The target is the bacterial small ribosomal subunit protein uS17: MTDKIRTVQGRVISDKMDKSFTIAIERKVKHPLLGKFIRRTTKLHVHDENNEARLGDWVEIKECRPVSKTKSWTLVRVVEKATIA

The starting antibody Fv, numbered sequentially along each chain, is: VH: EVQLQESGPSLVKPSQTLSLTCSVTGDSNPFGIWSWIRKFPGNKLEYMGYILLPEYTIYHPSLKSRISITRDTSKNQHYLQLSSVTTEDTATYYCANMLAAYWGEGTLVTVSA VL: DIVLTQSPATLSVTPGDSVSLSCRASQSIRDSLHWYQQKSHESPRLLIKYAKTLLSGIPSRFSGSGSGTDFTLSINSVETEDFGMYFCQQQYSEHLTFGGGTKLEIK

Co-folded model of the target and the binder:
Amino acid sequence: MTDKIRTVQGRVISDKMDKSFTIAIERKVKHPLLGKFIRRTTKLHVHDENNEARLGDWVEIKECRPVSKTKSWTLVRVVEKATIA
Amino acid sequence: EVQLQESGPSLVKPSQTLSLTCSVTGDSNPFGIWSWIRKFPGNKLEYMGYILLPEYTIYHPSLKSRISITRDTSKNQHYLQLSSVTTEDTATYYCANMLAAYWGEGTLVTVSA
Amino acid sequence: DIVLTQSPATLSVTPGDSVSLSCRASQSIRDSLHWYQQKSHESPRLLIKYAKTLLSGIPSRFSGSGSGTDFTLSINSVETEDFGMYFCQQQYSEHLTFGGGTKLEIK
């Protein structure tokens, strides 16, 4: 059995803070009145211990361990740099 | 190899809408961020705007009321619309990726009566 | 908006001279500063990303330094193909901005 850690991906929209950044995650949700899918954007604050992520990067993040009452997120990896290598 | 090419009119009359197309070839990267940059007479560059996500487009504050940047991923194209142009909008218009490692050749647009 | 001030506006040199171009930011931008070269009738070319990282294919006579508010692009022994415009650009704020440019010209 593999232990799969649930991860999500999104775009870095701010990296002004030390060891953290803001990600935007686009998702489709069903509109409760219209019955069709609409796009929603969720913004999250993410811990980035080594300051790896930059504005415009596409990143993968995971939830922190549930030792706290509030959820937090940490960087798993930079999937694609905004810059070309 | 990624290549970008601007297309559209070279002459636009004041008060009209400037419409440009950027065609992207050689890129299969689904994470690409595409942008528009212009160079005024006098060698000044302005980063006009770019698309971070389908619902998250960043525009230069001075252009916010009259600029639109959109994309059609099926055609691998993105578009610039700048409404209510004046002679101050005369510039060479470039499409590029966000960090501008790839640039189009640029297209001069002149706004005059 | 973050203002980038480039100095000098024009720098006249003889091939073989070593030069330094300045870019100063109106607030700290850490290392989120990039340098571009644009020769006449060409599109700009990215030389240096994140203040110090030279792009592949750019000659080693180019180098970048600085962090925070003060940044420098250095060219050791200018060659004839190096003349043209140089721009800095910041990626710290989502509203990306360019400096006013420095023209490097032959004396």

All structures and effects here come from comparing computed models, not from measurements.

What does VH L53K do in CDR-H2?

The predicted effect is negative. Leucine rests against target Arg11 and Ala24. Lysine gives up that packing for a backbone hydrogen bond to Arg11, while VH Leu52 loses its own. The new positive charge also lies near target Arg39, which may repel it.

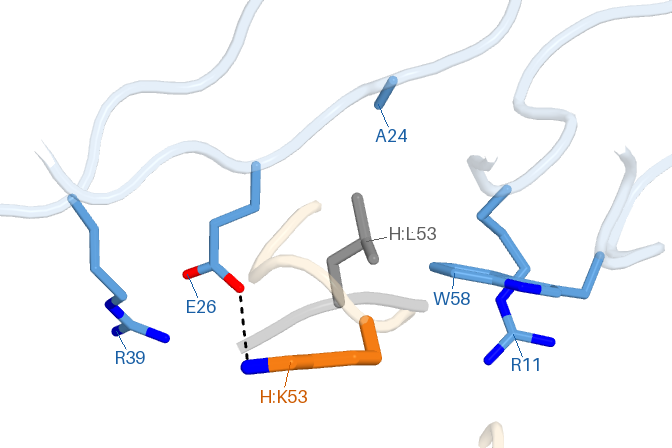
VH L53K near Arg11, Ala24 and Arg39, with the old side chain gray, the new one orange and target residues blue. The close-ups each come from a single predicted structure, whose polar contacts are dashed; some don't hold up in repeat predictions, and the text doesn't count them.

How do VH I33Y and P54I fare together with VL S93D and L96D?

This design scores far below the parent. In the parent, VH Ile33 meets target Arg11 and Gly56, VH Pro54 meets target Glu26 and Arg39, and both VL residues only graze the surface. The mutant cannot be placed reliably, so contacts cannot identify the cause.

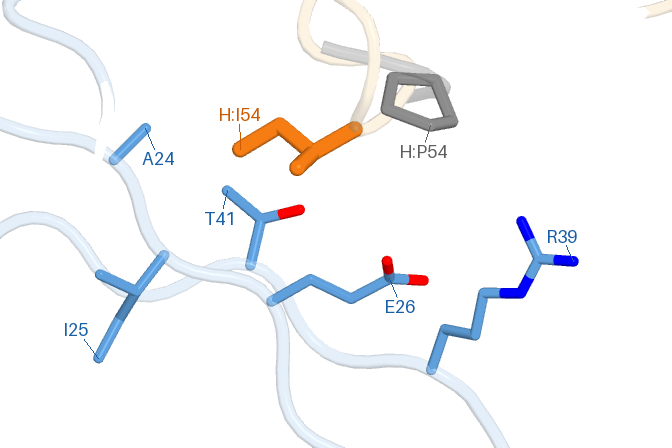
VH P54I with target Glu26, Arg39 and their neighbors.

What about VH F31R and L52D with VL Q91T?

Together they are expected to hurt. VH Arg31 forms a salt bridge with target Glu80, as does VH Asp52 with target Arg11. However, VH position 52 loses its backbone hydrogen bond to Arg11, and the shorter VL Thr91 drops glutamine's bond to the target Leu55 backbone. The new charge pairs apparently do not cover the losses.

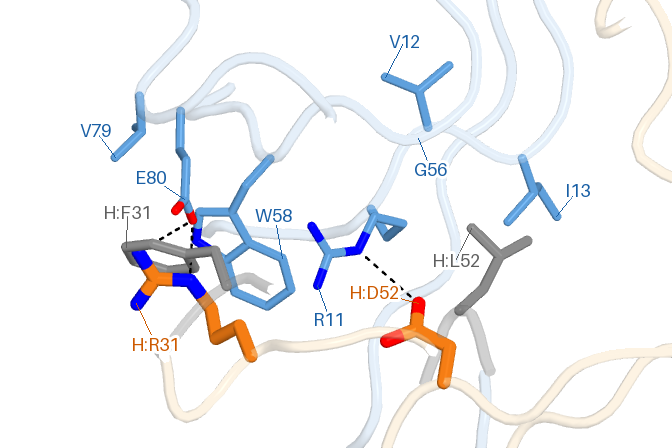
VH F31R and L52D with target Arg11, Trp58 and Glu80.

Does VL S93Y make a difference in CDR-L3?

The design scores about level with the parent. Tyrosine leans on target Lys16, which serine only brushes, but VL Gln91 stops packing against target Leu55. These changes may cancel.

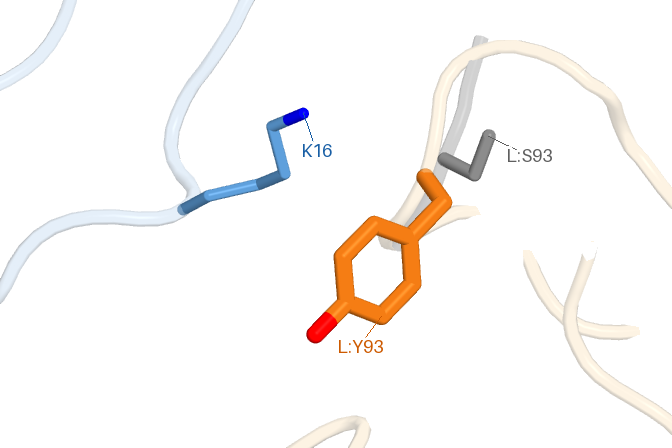
VL S93Y beside target Lys16.

What happens with VH Y102L in CDR-H3?

The predicted effect is neutral, and the parent stays. Both side chains lie against target Ile84, suggesting that this nonpolar contact does not need an aromatic ring.

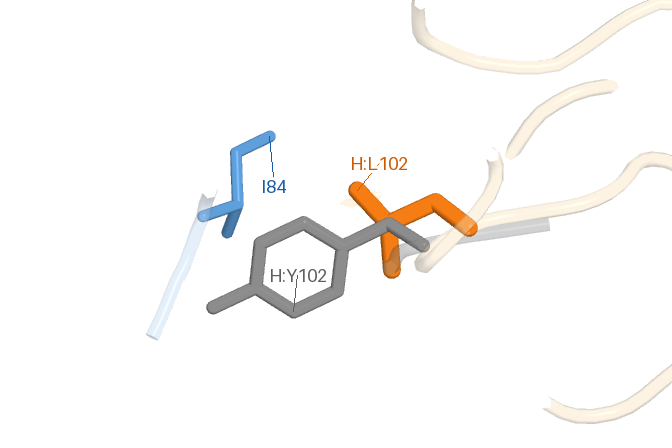
VH Y102L beside target Ile84.

How does VL Y92R fare in CDR-L3?

It is predicted to boost binding, and this design becomes the parent. Arginine preserves tyrosine's packing against target Lys16 and the hydrogen bond to its backbone. It also bonds to the backbone of target Asp15 and forms a salt bridge with that side chain. A long stem ending in a positive charge seems well suited to this pair of residues.

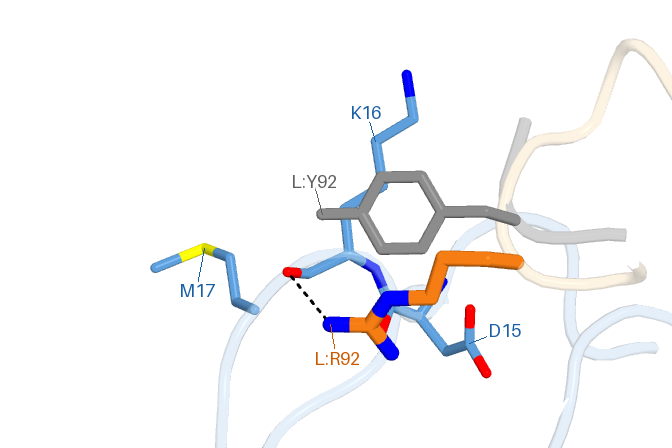
VL Y92R with target Asp15, Lys16 and Met17.

What comes of combining VH L53G, P54F, M98T and A101R?

The predicted effect is strongly negative. In CDR-H2, Phe54 adds contact with target Arg27 and a backbone hydrogen bond to target Glu26, but Gly53 has no side chain to cover target Arg11 and Ala24. In CDR-H3, Thr98 leaves target Leu55 and Gly56 for Thr83, and Arg101 hardly reaches target Ile84. Lost nonpolar packing is a plausible cause, though no mutation can be singled out.

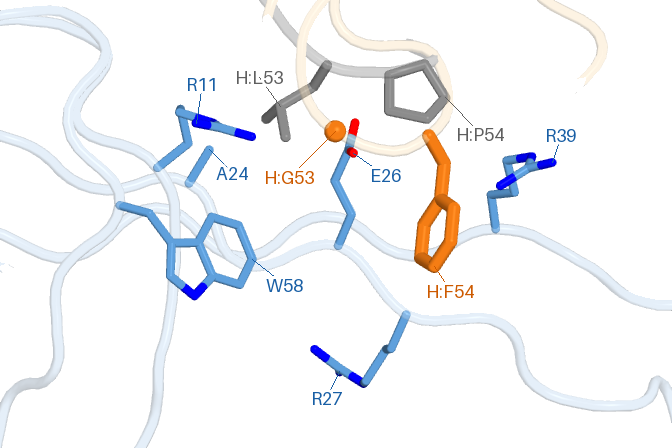
VH P54F and L53G with target Arg11, Glu26, Arg27 and Arg39.

And VH N29I, L52Q and Y102V?

They are expected to hurt greatly. The parent's VH Leu52 nestles against target Arg11 and Ile13, VH Tyr102 contacts target Ile84, and VH Asn29 skims target Glu80. No dependable model of the new complex emerges to show what replaces these contacts.

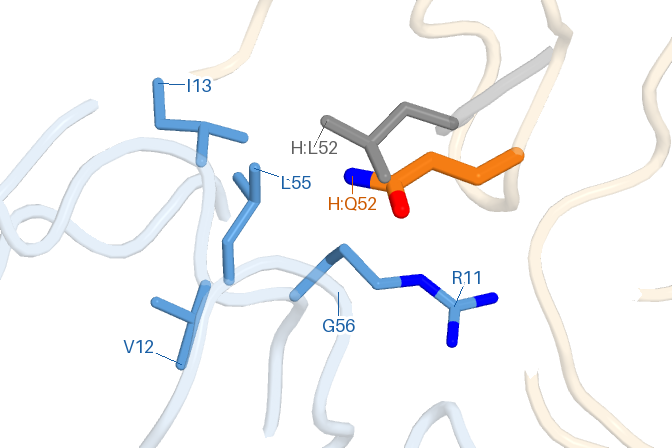
VH L52Q, laid onto the parent's pose, with target Arg11 and Ile13.

What does VH L52E do alone?

It scores far below the parent. Glutamate might look like a partner for target Arg11, but the antibody's placement becomes uncertain. Leucine's nonpolar fit against target Arg11 and Ile13 probably matters more than a possible charge pair.

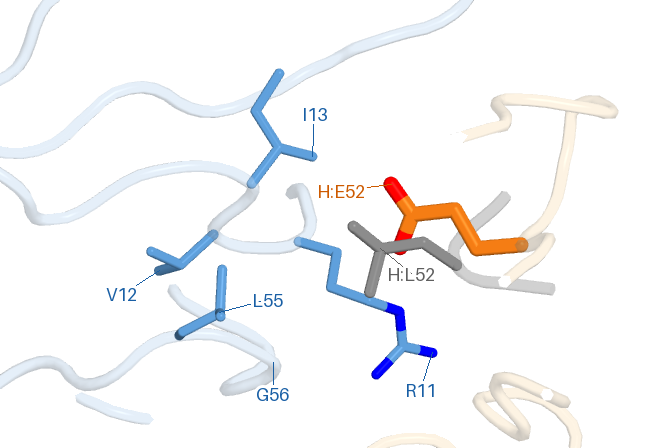
VH L52E with target Arg11, Ile13 and Leu55.

How about VH F31L and P54I with VL D31T and Y50S?

The combination is predicted to diminish binding sharply. It replaces the rings that meet target Trp58 and Glu80 (VH Phe31), Glu26 and Arg39 (VH Pro54), and Arg54 and Thr83 (VL Tyr50). It also removes the VL Asp31 charge that pairs with Arg54. The resulting complex is too uncertain to apportion blame.

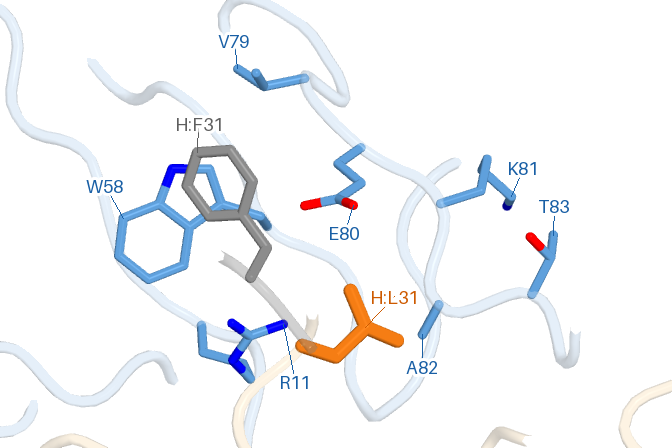
VH F31L with target Arg11, Trp58 and Glu80.

What follows from VL D31K in CDR-L1?

This mutation is expected to hurt. Aspartate's salt bridge with target Arg54 disappears, and lysine finds no lasting partner. VL Arg30 also loses its bridge to target Asp15. A negative charge appears to suit this position facing Arg54.

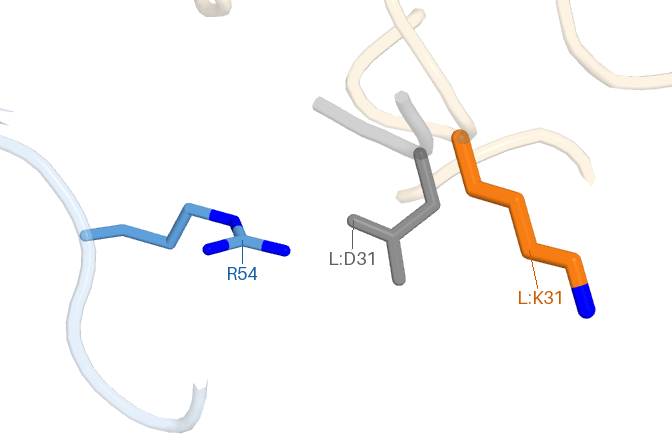
VL D31K beside target Arg54.

Where does VH I33D, in CDR-H1, leave the design?

It scores below the parent. Aspartate trades isoleucine's packing against target Arg11 and Gly56 for a salt bridge with Arg11. Although CDR-H3 gains contacts, VH Phe31 comes away from target Trp58 and Glu80, and VH Leu52 loses its backbone hydrogen bond. Again, nonpolar contact seems to serve better around Arg11 than an opposite charge.

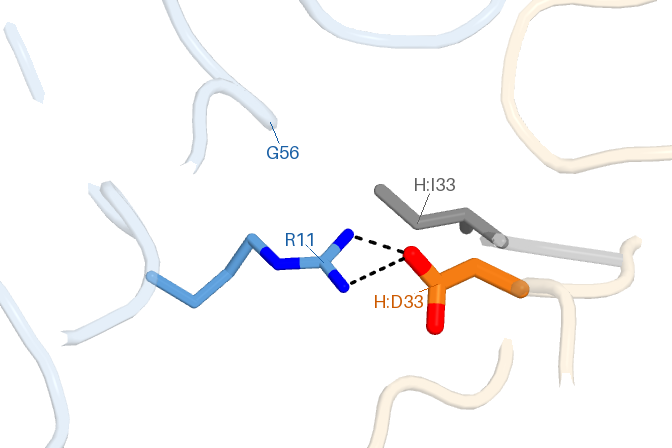
VH I33D with target Arg11 and Gly56.

What is the effect of VH N29S, F31R and A101E?

The predicted effect is positive, and all three are carried forward. VH Ser29 hydrogen bonds to target Glu80, which asparagine only skims, and pairs backbone to backbone with target Ala85. VH Arg31 keeps phenylalanine's contacts and adds a salt bridge to Glu80. VH Glu101 gives up alanine's packing against target Ile84, but VH Val2 and Trp34 now meet Ala85, and VH Asn97 bonds to the target Thr83 backbone.

A closer fit to the target's C-terminal end may explain the gain. The credit belongs to the group, especially as F31R also appears in an earlier design that scores below its parent.

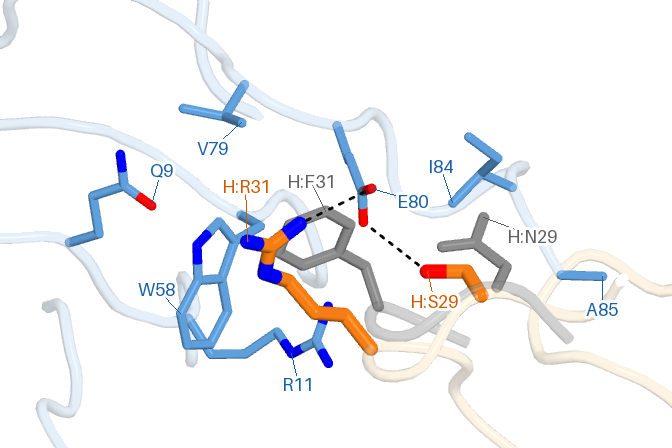
VH F31R and N29S with target Trp58, Glu80 and Ala85.

How do VH E55S, T57A and M98F fare with VL Q91S?

This design scores above the parent and replaces it. VH Ser55 hydrogen bonds to target Glu26, which the loosely engaged glutamate may have repelled, and settles against target Arg39. VH Phe98 keeps methionine's contact with target Leu55 while exchanging Gly56 for Ala82. VL Ser91 loses the bond to the Leu55 backbone, but nearby VL Glu94 gains a salt bridge with target Lys16. VH position 57 has no stable contact before or after. The individual contributions cannot be separated.

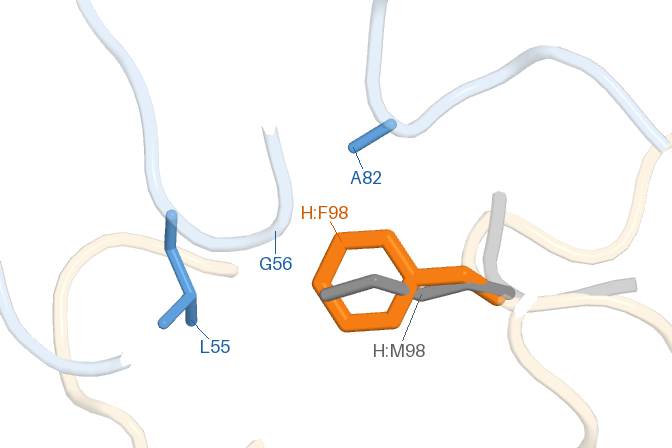
VH M98F with target Leu55, Gly56 and Ala82.

What about VH S28V with VL S32D and K52S?

Predicted binding is essentially unchanged, so the parent stays. VL Asp32 turns a glancing contact with target Arg54 into a salt bridge, perhaps offset by the like charge of nearby target Asp15 and the loss of VH Asn97's bond to target Thr83. The other mutated positions make little or no contact either way.

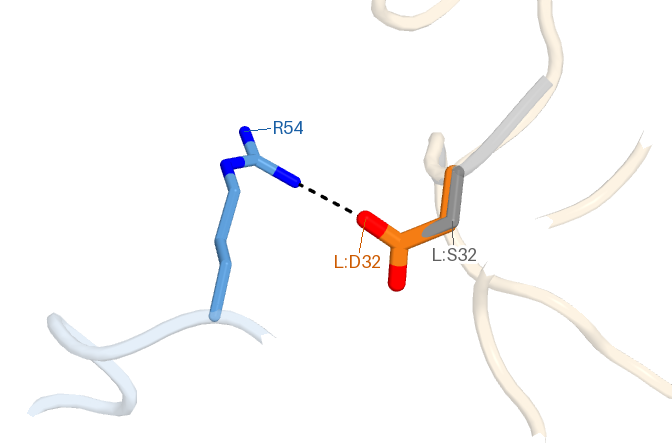
VL S32D beside target Arg54.

What does VH L52W do?

It is predicted to diminish binding. Tryptophan retains leucine's contacts with target Arg11 and spreads onto Ile13, Leu55 and Gly56. Meanwhile, VL Arg30 and Glu94 lose their salt bridges to target Asp18 and Lys16, respectively. The bulky ring may shift the antibody enough to cost more at a distance than it gains locally.

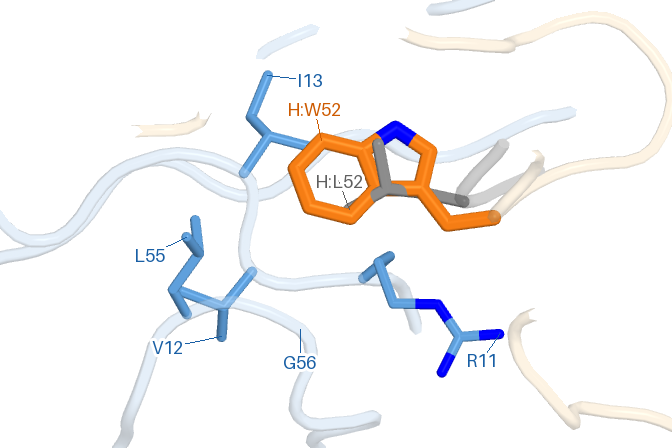
VH L52W with target Arg11, Ile13, Leu55 and Gly56.

Which design comes out best overall?

It carries VH N29S, F31R, E55S, T57A, M98F and A101E with VL Q91S and Y92R. It scores far above the start, and its interface is modelled with confidence.

Its sequence is: VH: EVQLQESGPSLVKPSQTLSLTCSVTGDSSPRGIWSWIRKFPGNKLEYMGYILLPSYAIYHPSLKSRISITRDTSKNQHYLQLSSVTTEDTATYYCANFLAEYWGEGTLVTVSA VL: DIVLTQSPATLSVTPGDSVSLSCRASQSIRDSLHWYQQKSHESPRLLIKYAKTLLSGIPSRFSGSGSGTDFTLSINSVETEDFGMYFCQQSRSEHLTFGGGTKLEIK

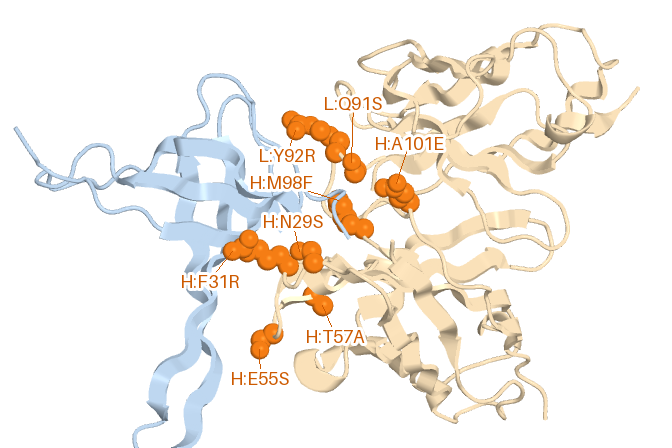
The final complex, with the target pale blue, the antibody pale orange and side chains that differ from the start as orange spheres.

So what does this target want from a binder?

The predictions favor medium-sized nonpolar side chains around target Arg11: VH Ile33, Leu52 and Leu53. They favor complementary charges on the target's loops, with VL Arg92 at Asp15 and VL Asp31 at Arg54. Single mutations support each of these choices.

With support only from grouped mutations, they also favor small hydrogen-bonding residues, VH Ser29 and Ser55, facing target Glu80 and Glu26, a long VH Arg31 against target Trp58, and an aromatic VH Phe98 against target Leu55 and Ala82.

They argue against replacing the packing around Arg11 with charged residues, putting a bulky ring at VH position 52, or reversing the charge of VL Asp31. A new salt bridge is most likely to help predicted binding when the existing packing and backbone hydrogen bonds survive alongside it.